# Reading a nanobody's interface with a GLPGLI family protein

Target, a GLPGLI family protein from uncultured Flavobacterium sp.: MKKHLIILFFSIYSFSQKSGEIFYHIKIENDTTIKNNSIKKILNSAVKGSDYLVFSLKFNDSISKFELLDFMEINESKDVEIALSWCNYINPIYMNSFLKKIFFFTENKYGMFKKNEFLVIKEYYNDWLIYNESKIINGFTCYKSEYTLKSINRKGKEVKRIVTAWFCPELPYSFGPNGYCGLPGLILELQDKNITYGVKKIEFKKNNIEIPESTKKIEFNEYENILKQRILNQKTKVEDKKQN

Starting binder, a 126-residue nanobody: QVQLVESGGGLVQAGGSLRLSCAASGRTSSIYAMGWFRQAPGKEREIVGAIFFDNGPRYYADSVRGRVTISRDYAQNTVYLQMNSLKPEDTAVYYCAAQSRRRPAPFPTGSSYDYWGQGTQVTVSS

Modelled complex:
């Protein structure tokens, strides 16, 4: 059998099965640049908890859903909860590659929001830089890309960090782990600071995925503003209670 | 079924800047990626850079990285190549190309591009 015939049959099968599921594991590594002892203790718990985390990304041509696979022992672990917080996983994340939008519901963890109070809408990551550097991941040729995230530190200064992703053009679905998306192929590996997502398994099968509907949708910037205001109100309430 | 027309080429002094344009027409809604290629006399055609989707990820060849920027005007179906700090070695015919399919292809080679413009000359003098 010639190699080209095998590739043709696989391509035909892939088109008839225009959906699949990718499983990610994560690794959280110690970060020797962290000097605060309390943060070091939290990081040690996150490192331990990350060993138990497997995420699923279900996808079709236009929509994906990223979520934690739920096991009973994992849900009862404090280390797992700290690991999820360390990687900023709140709720399942939906991505729409035609609209170039990311969707997630608010959660009532820490008391800042009610469960499903808002459907938050975030923009796709559109400023990736692609490099002519490749490697094989899970049998696929993947290309290196970088995204510069900008934030404001406690001193009001802009700081930048680099997110590195390896995406697979042969899997032309603009999705990735934990809401990272926007590349012209599935992200099979991603590193953000001391967090690495790696592919565990890819399955091609039909999936039914719909972006959830809500009467209360907000943009991500508005969500952040509400969060900041609610945190300030909670601090004022605690300080007033202590004075009494 | 996609037509590409380059413009903006010409003569420029070393250290100068030039902006190339590529106007796309026809079935432009099916465009997956747009690329800029160049061919100097006696040399093989090489990629300069690419932009994916409407205004998404970008690739720049190492020889021009930091000196060029690709941008897109949604309303006019036009892609731009802004070239700065031009050198005589940038002298070439510059081609716009488009990929209308999401298929596995050698990246960043020209073999994945379905449509090509006729080219515009850029000459950088010492």

The site combined target strand residues, including Lys100, Leu129 to Tyr131 and Tyr143, with loop residues such as Tyr124 to Trp128 and Gly182 to Pro184. The binder's CDR2 lay along one strand, its Arg58 pairing backbone to backbone with target Trp128 and Ile130, while CDR1 and CDR3 touched nearby surfaces.

Every structure and outcome here reflects a computational prediction, and none was measured in a laboratory. Numbering is sequential along each chain and follows no antibody scheme. Each mutant was made from, and compared with, the best design so far, called the reference.

## The surface around target Leu183 and Pro184

The first edit, p.Phe53His, replaced a CDR2 ring that rested against target Lys100, Leu183 and Pro184. Predicted binding after the edit was reduced. Histidine only grazed Lys100, and CDR3's contacts with target Tyr143 shifted. The smaller, more polar ring probably suited this largely nonpolar patch less well.

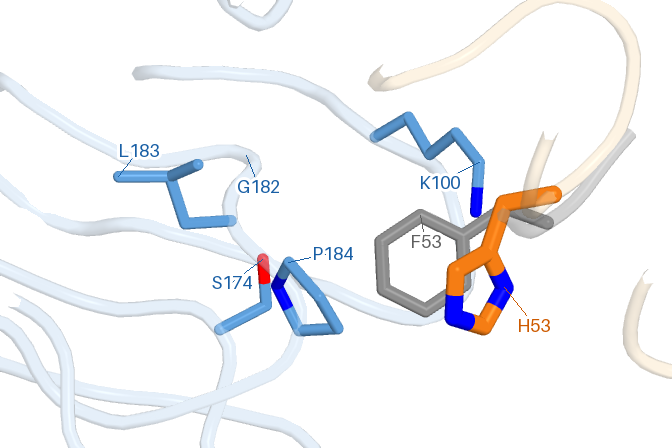
The p.Phe53His edit, with the old side chain gray, the new one orange, and target residues including Lys100, Leu183 and Pro184 blue. Each close-up shows one of several predicted models, with close polar atoms joined by dashes; the discussion ignores those that don't recur across predictions.

In p.Tyr32Leu + p.Pro57Gln, CDR1's Tyr32 had touched target Pro184, and CDR2's Pro57 had sat against target Trp128, Ile130, Leu183 and Pro184. The computed effect on binding was strongly unfavorable. The mutant could not be placed reliably on the target. A polar glutamine among hydrophobic neighbors may have been costly, but the two edits were not separated.

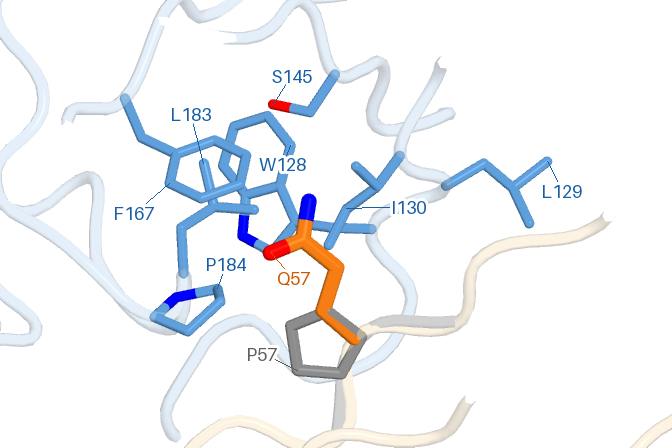
The p.Pro57Gln edit, overlaid on the earlier pose, among target Trp128, Ile130, Leu183 and Pro184.

## CDR3 beside target Asn132

The edit p.Pro108Leu changed a CDR3 proline that leaned on target Asn132. In this mutant, binding was predicted to be stronger than in the reference. Leucine kept that contact and also reached target Tyr143, although binder Phe107 lost its backbone hydrogen bond to that tyrosine. The added nonpolar packing plausibly outweighed the loss. This mutant became the reference.

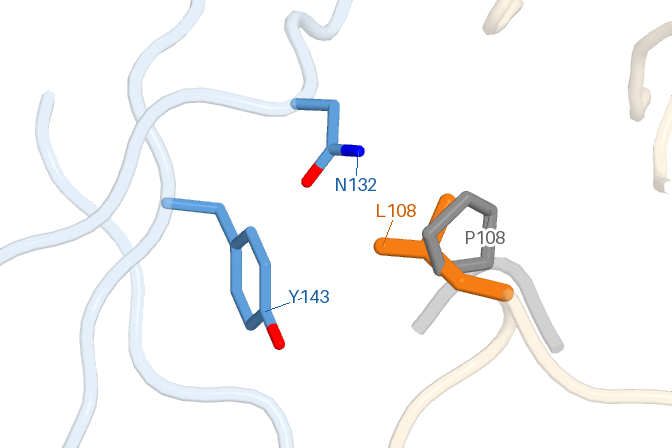
The p.Pro108Leu edit beside target Asn132 and Tyr143.

## The aromatic pair in CDR2

The edit p.Phe52Met altered a ring that bridged target Ile130 and Pro184. With this change, recognition of the target was expected to deteriorate sharply. Methionine retained only Pro184. Binder Tyr32 also lost the packing and hydrogen bond it had there in the reference, and binder Phe53 left target Leu183. The rigid phenyl ring seemed both to fill this space and to support its neighbors.

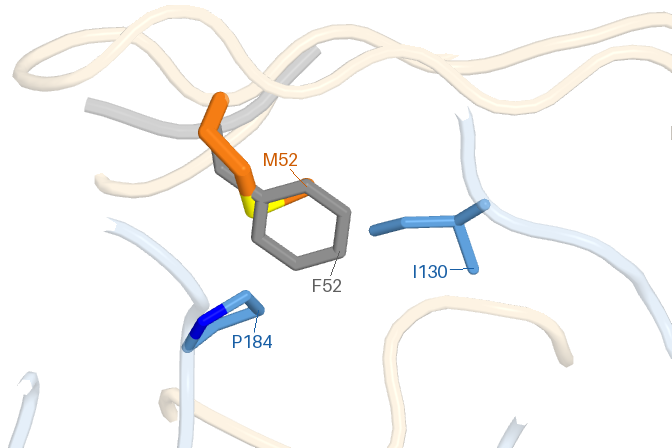
The p.Phe52Met edit with target Ile130 and Pro184.

Next, p.Phe52Lys + p.Phe53Ser replaced both rings, which together covered target Lys100, Ile130, Leu183 and Pro184. Modelled binding afterward was greatly reduced. No dependable arrangement of the complex emerged. A charge and a small hydroxyl group were presumably poor substitutes on a greasy surface, though their individual shares remained unknown.

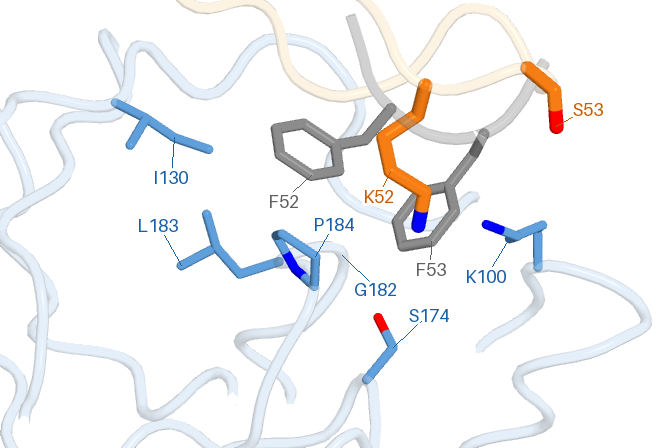
The edits p.Phe52Lys + p.Phe53Ser near target Lys100, Ile130, Leu183 and Pro184.

## CDR3 and CDR1 around the site

The edit p.Arg101Ala shortened a CDR3 residue that had no consistent contact with the target. Its predicted effect on binding was about neutral. Alanine made no lasting contact either, suggesting that this side chain contributed little to the interface. The edit was not carried forward.

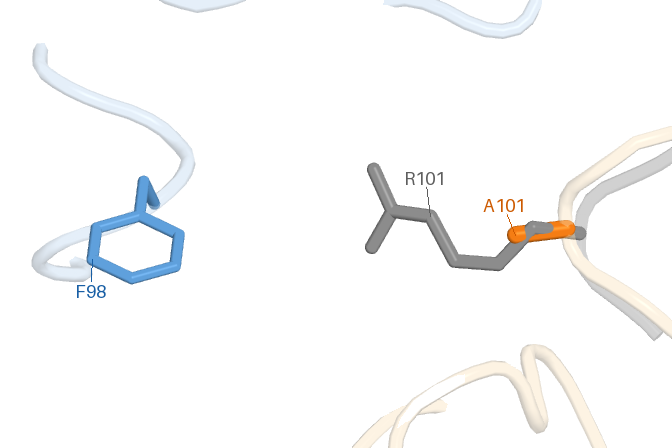
The p.Arg101Ala edit, shown with target Phe98.

In CDR1, p.Tyr32Ser removed a tyrosine that lay against target Pro184 and hydrogen-bonded to its backbone. The mutant's computed binding was weaker than the reference's. Serine found no stable partner, and binder Phe53 came away from target Leu183 and Pro184, while binder Asn55 gained contacts with target Lys100 and Gly182. Serine kept a hydroxyl but was probably too short to use it here.

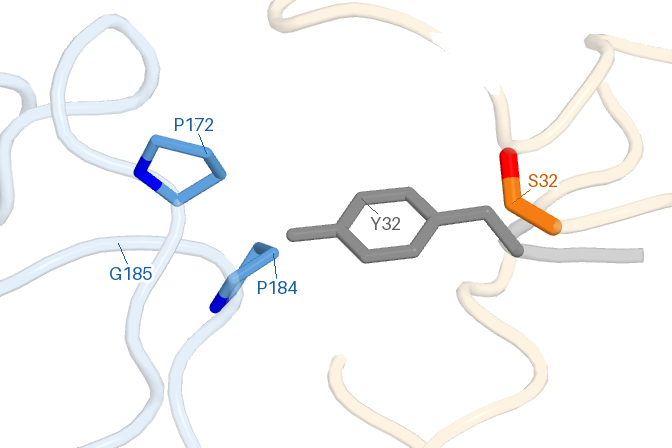
The p.Tyr32Ser edit with target Pro172, Pro184 and Gly185.

## The CDR2 turn and the target strand

The edit p.Asn55His enlarged a CDR2 residue that only brushed target Asn126. Recognition was predicted to deteriorate with this change. Yet histidine touched target Ser97, Lys100, Tyr124, Ser174 and Gly182, and formed a hydrogen bond with Ser174. These added contacts did not explain the result.

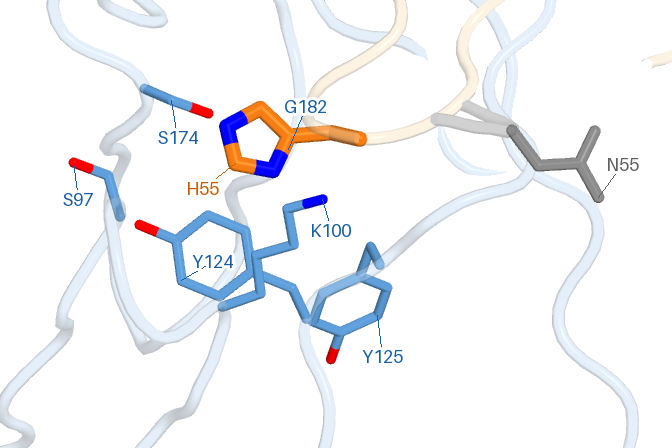
The p.Asn55His edit, with the earlier binder overlaid on the new pose, near target Ser97, Lys100, Tyr124, Ser174 and Gly182.

In p.Phe52Val + p.Tyr59Glu, binder Phe52 had spanned target Ile130 and Pro184, and binder Tyr59 had lain along target Ile130, Tyr131 and Asn132. Predicted binding after these edits fell steeply. The binder's position was too uncertain for contacts to be read. Both edits removed aromatic cover from Ile130, a likely cost that could not be assigned to either alone.

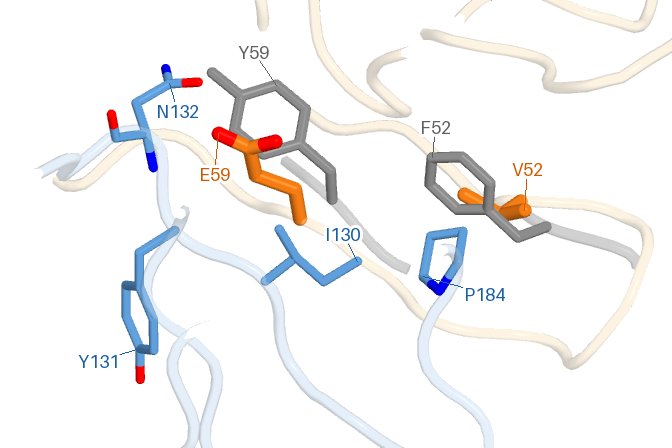
The edits p.Phe52Val + p.Tyr59Glu with target Ile130, Tyr131, Asn132 and Pro184.

The mutant p.Gly56Asn + p.Ser112Gly changed a CDR2 glycine that grazed target Asn126 and a CDR3 serine with no regular target partner. The computed verdict on binding was favorable. Binder Asn56 lightly touched target Asp127 and Trp128, while binder Gly112 stayed out of steady contact.

The larger changes lay nearby. Binder Asp54 and Asn55 now pressed against target Lys100, with Asp54 forming a salt bridge. Meanwhile, binder Phe53 left target Leu183 and Pro184, and binder Pro57 left target Trp128. Replacing the flexible glycine may have reshaped the turn to favor the charge pair, but neither edit was tested alone. Both passed into the new reference.

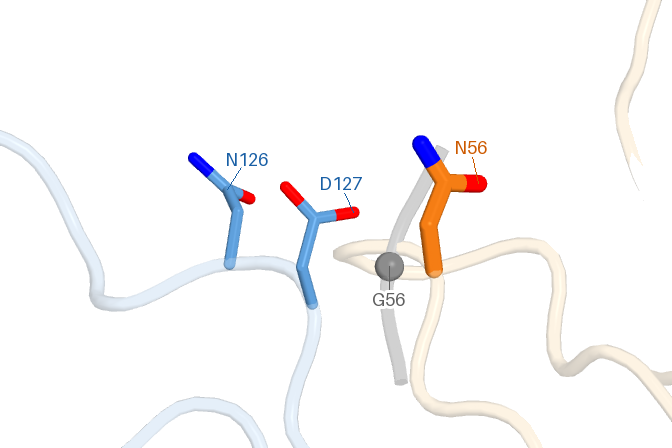
The p.Gly56Asn edit beside target Asn126 and Asp127.

Then came p.Phe52Tyr + p.Asn55Thr. Binder Phe52 still met target Ile130 and Pro184. Binder Asn55 now nestled among target Lys100, Tyr124, Asn126 and Gly182, hydrogen-bonding to Asn126 and pairing backbones with target Asp127. Binding in this mutant was modelled as weaker than in the reference. Both new residues kept the same packing partners, and the backbone pairing survived, but threonine exchanged the Asn126 hydrogen bond for one to the Gly182 backbone. That exchange, or tyrosine's hydroxyl in nonpolar surroundings, could have been responsible.

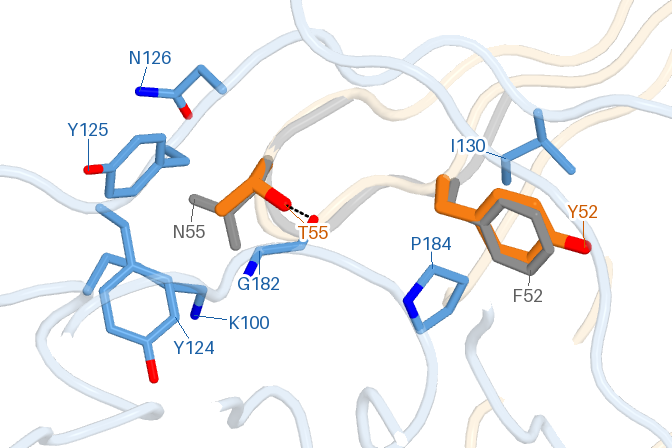
The edits p.Phe52Tyr + p.Asn55Thr among target Lys100, Tyr124, Asn126, Ile130, Gly182 and Pro184.

## Around target Ile130 and Lys100

The edit p.Pro57Arg replaced the CDR2 proline tucked against target Ile130, Leu183 and Pro184. With arginine there, recognition was expected to worsen severely. No trustworthy bound pose was found. A long, charged side chain probably fitted this hydrophobic spot poorly, and proline's backbone restraint may also have mattered.

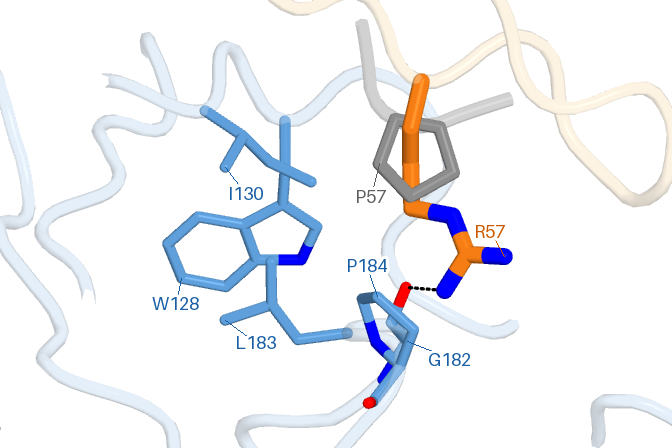
The p.Pro57Arg edit with target Trp128, Ile130, Leu183 and Pro184.

In CDR3, p.Phe107Leu changed a ring that contacted target Ile130 and Tyr143. Computed binding after the edit was reduced. Leucine lay against target Phe167 and Pro169 instead. Hydrophobicity alone seemed insufficient, perhaps because spanning the original partners took the ring's reach and flat face.

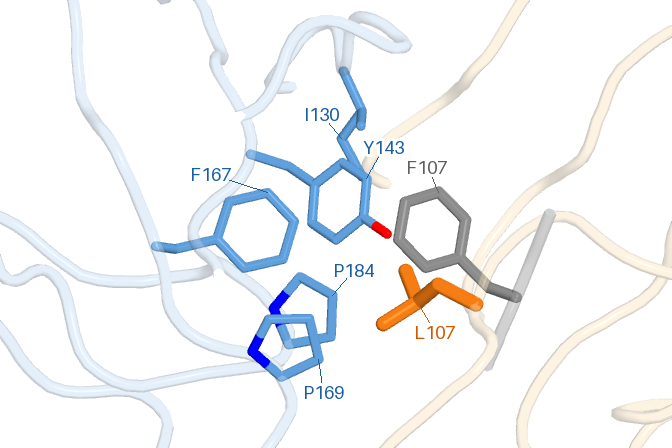
The p.Phe107Leu edit with target Ile130, Tyr143, Phe167 and Pro169.

In p.Asp54Arg + p.Pro57Ala, binder Asp54 had made the salt bridge to target Lys100, and binder Pro57 had touched target Ile130, Leu183 and Pro184. The predicted effect on binding was unfavorable. Arginine met Lys100 only through a backbone hydrogen bond, and alanine retained only Ile130. Binder Asn55 left target Lys100 and Asn126 for Leu183, while binder Asn56 gained a hydrogen bond to target Asp127. Charge reversal and thinner packing may both have contributed, and the reference stayed unchanged.

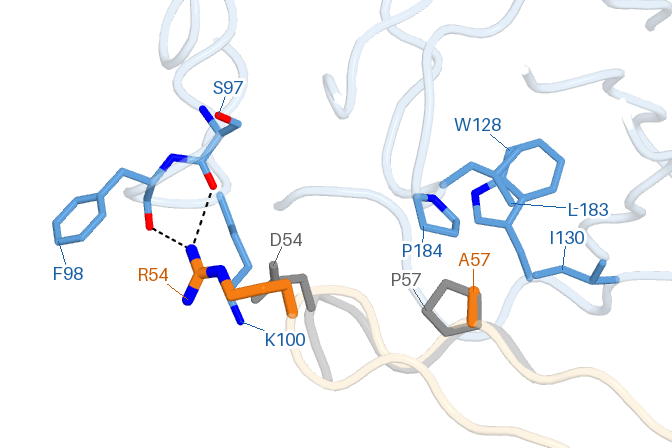
The edits p.Asp54Arg + p.Pro57Ala near target Lys100, Ile130, Leu183 and Pro184.

## The interface as a whole

The best design carried p.Gly56Asn + p.Pro108Leu + p.Ser112Gly. Its predicted binding was far better than the starting binder's, and its interface was modelled with confidence.

Final binder: QVQLVESGGGLVQAGGSLRLSCAASGRTSSIYAMGWFRQAPGKEREIVGAIFFDNNPRYYADSVRGRVTISRDYAQNTVYLQMNSLKPEDTAVYYCAAQSRRRPAPFLTGSGYDYWGQGTQVTVSS

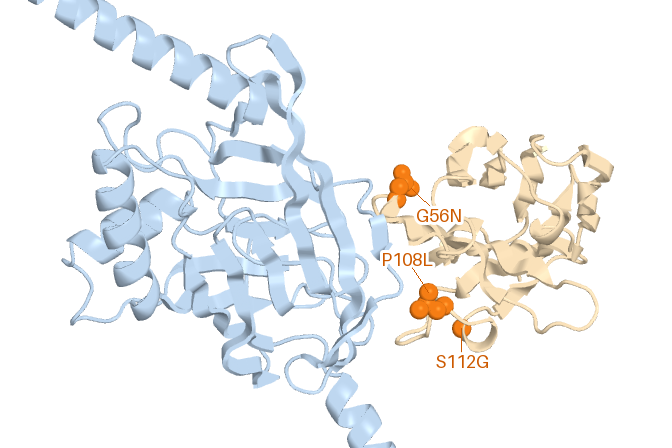
The final complex, with the target pale blue, the binder pale orange and the side chains that differ from the start as orange spheres.

The predictions favored hydrophobic cover over target Ile130 and Pro184, supplied by binder Phe52, Phe107, Tyr32 and a compact Pro57. Binder Tyr59 shared this surface, although it was never edited alone, and Arg58 paired with the target backbone while forming a salt bridge to target Asp127. Around this core, they favored leucine at binder position 108, reaching target Tyr143, and a CDR2 turn presenting acidic Asp54 to target Lys100 and the Asn55 amide to target Asn126. Binder Asn56 and Gly112 were supported only as a pair.

The predictions argued against shrinking the binder's contacting rings, putting histidine at 53 or 55, or placing arginine at 57. Combined edits also cautioned against polar or charged residues at 52 and 57 and a positive charge at 54. Overall, they favored well-fitted nonpolar side chains at the center and matched polar partners at the rim.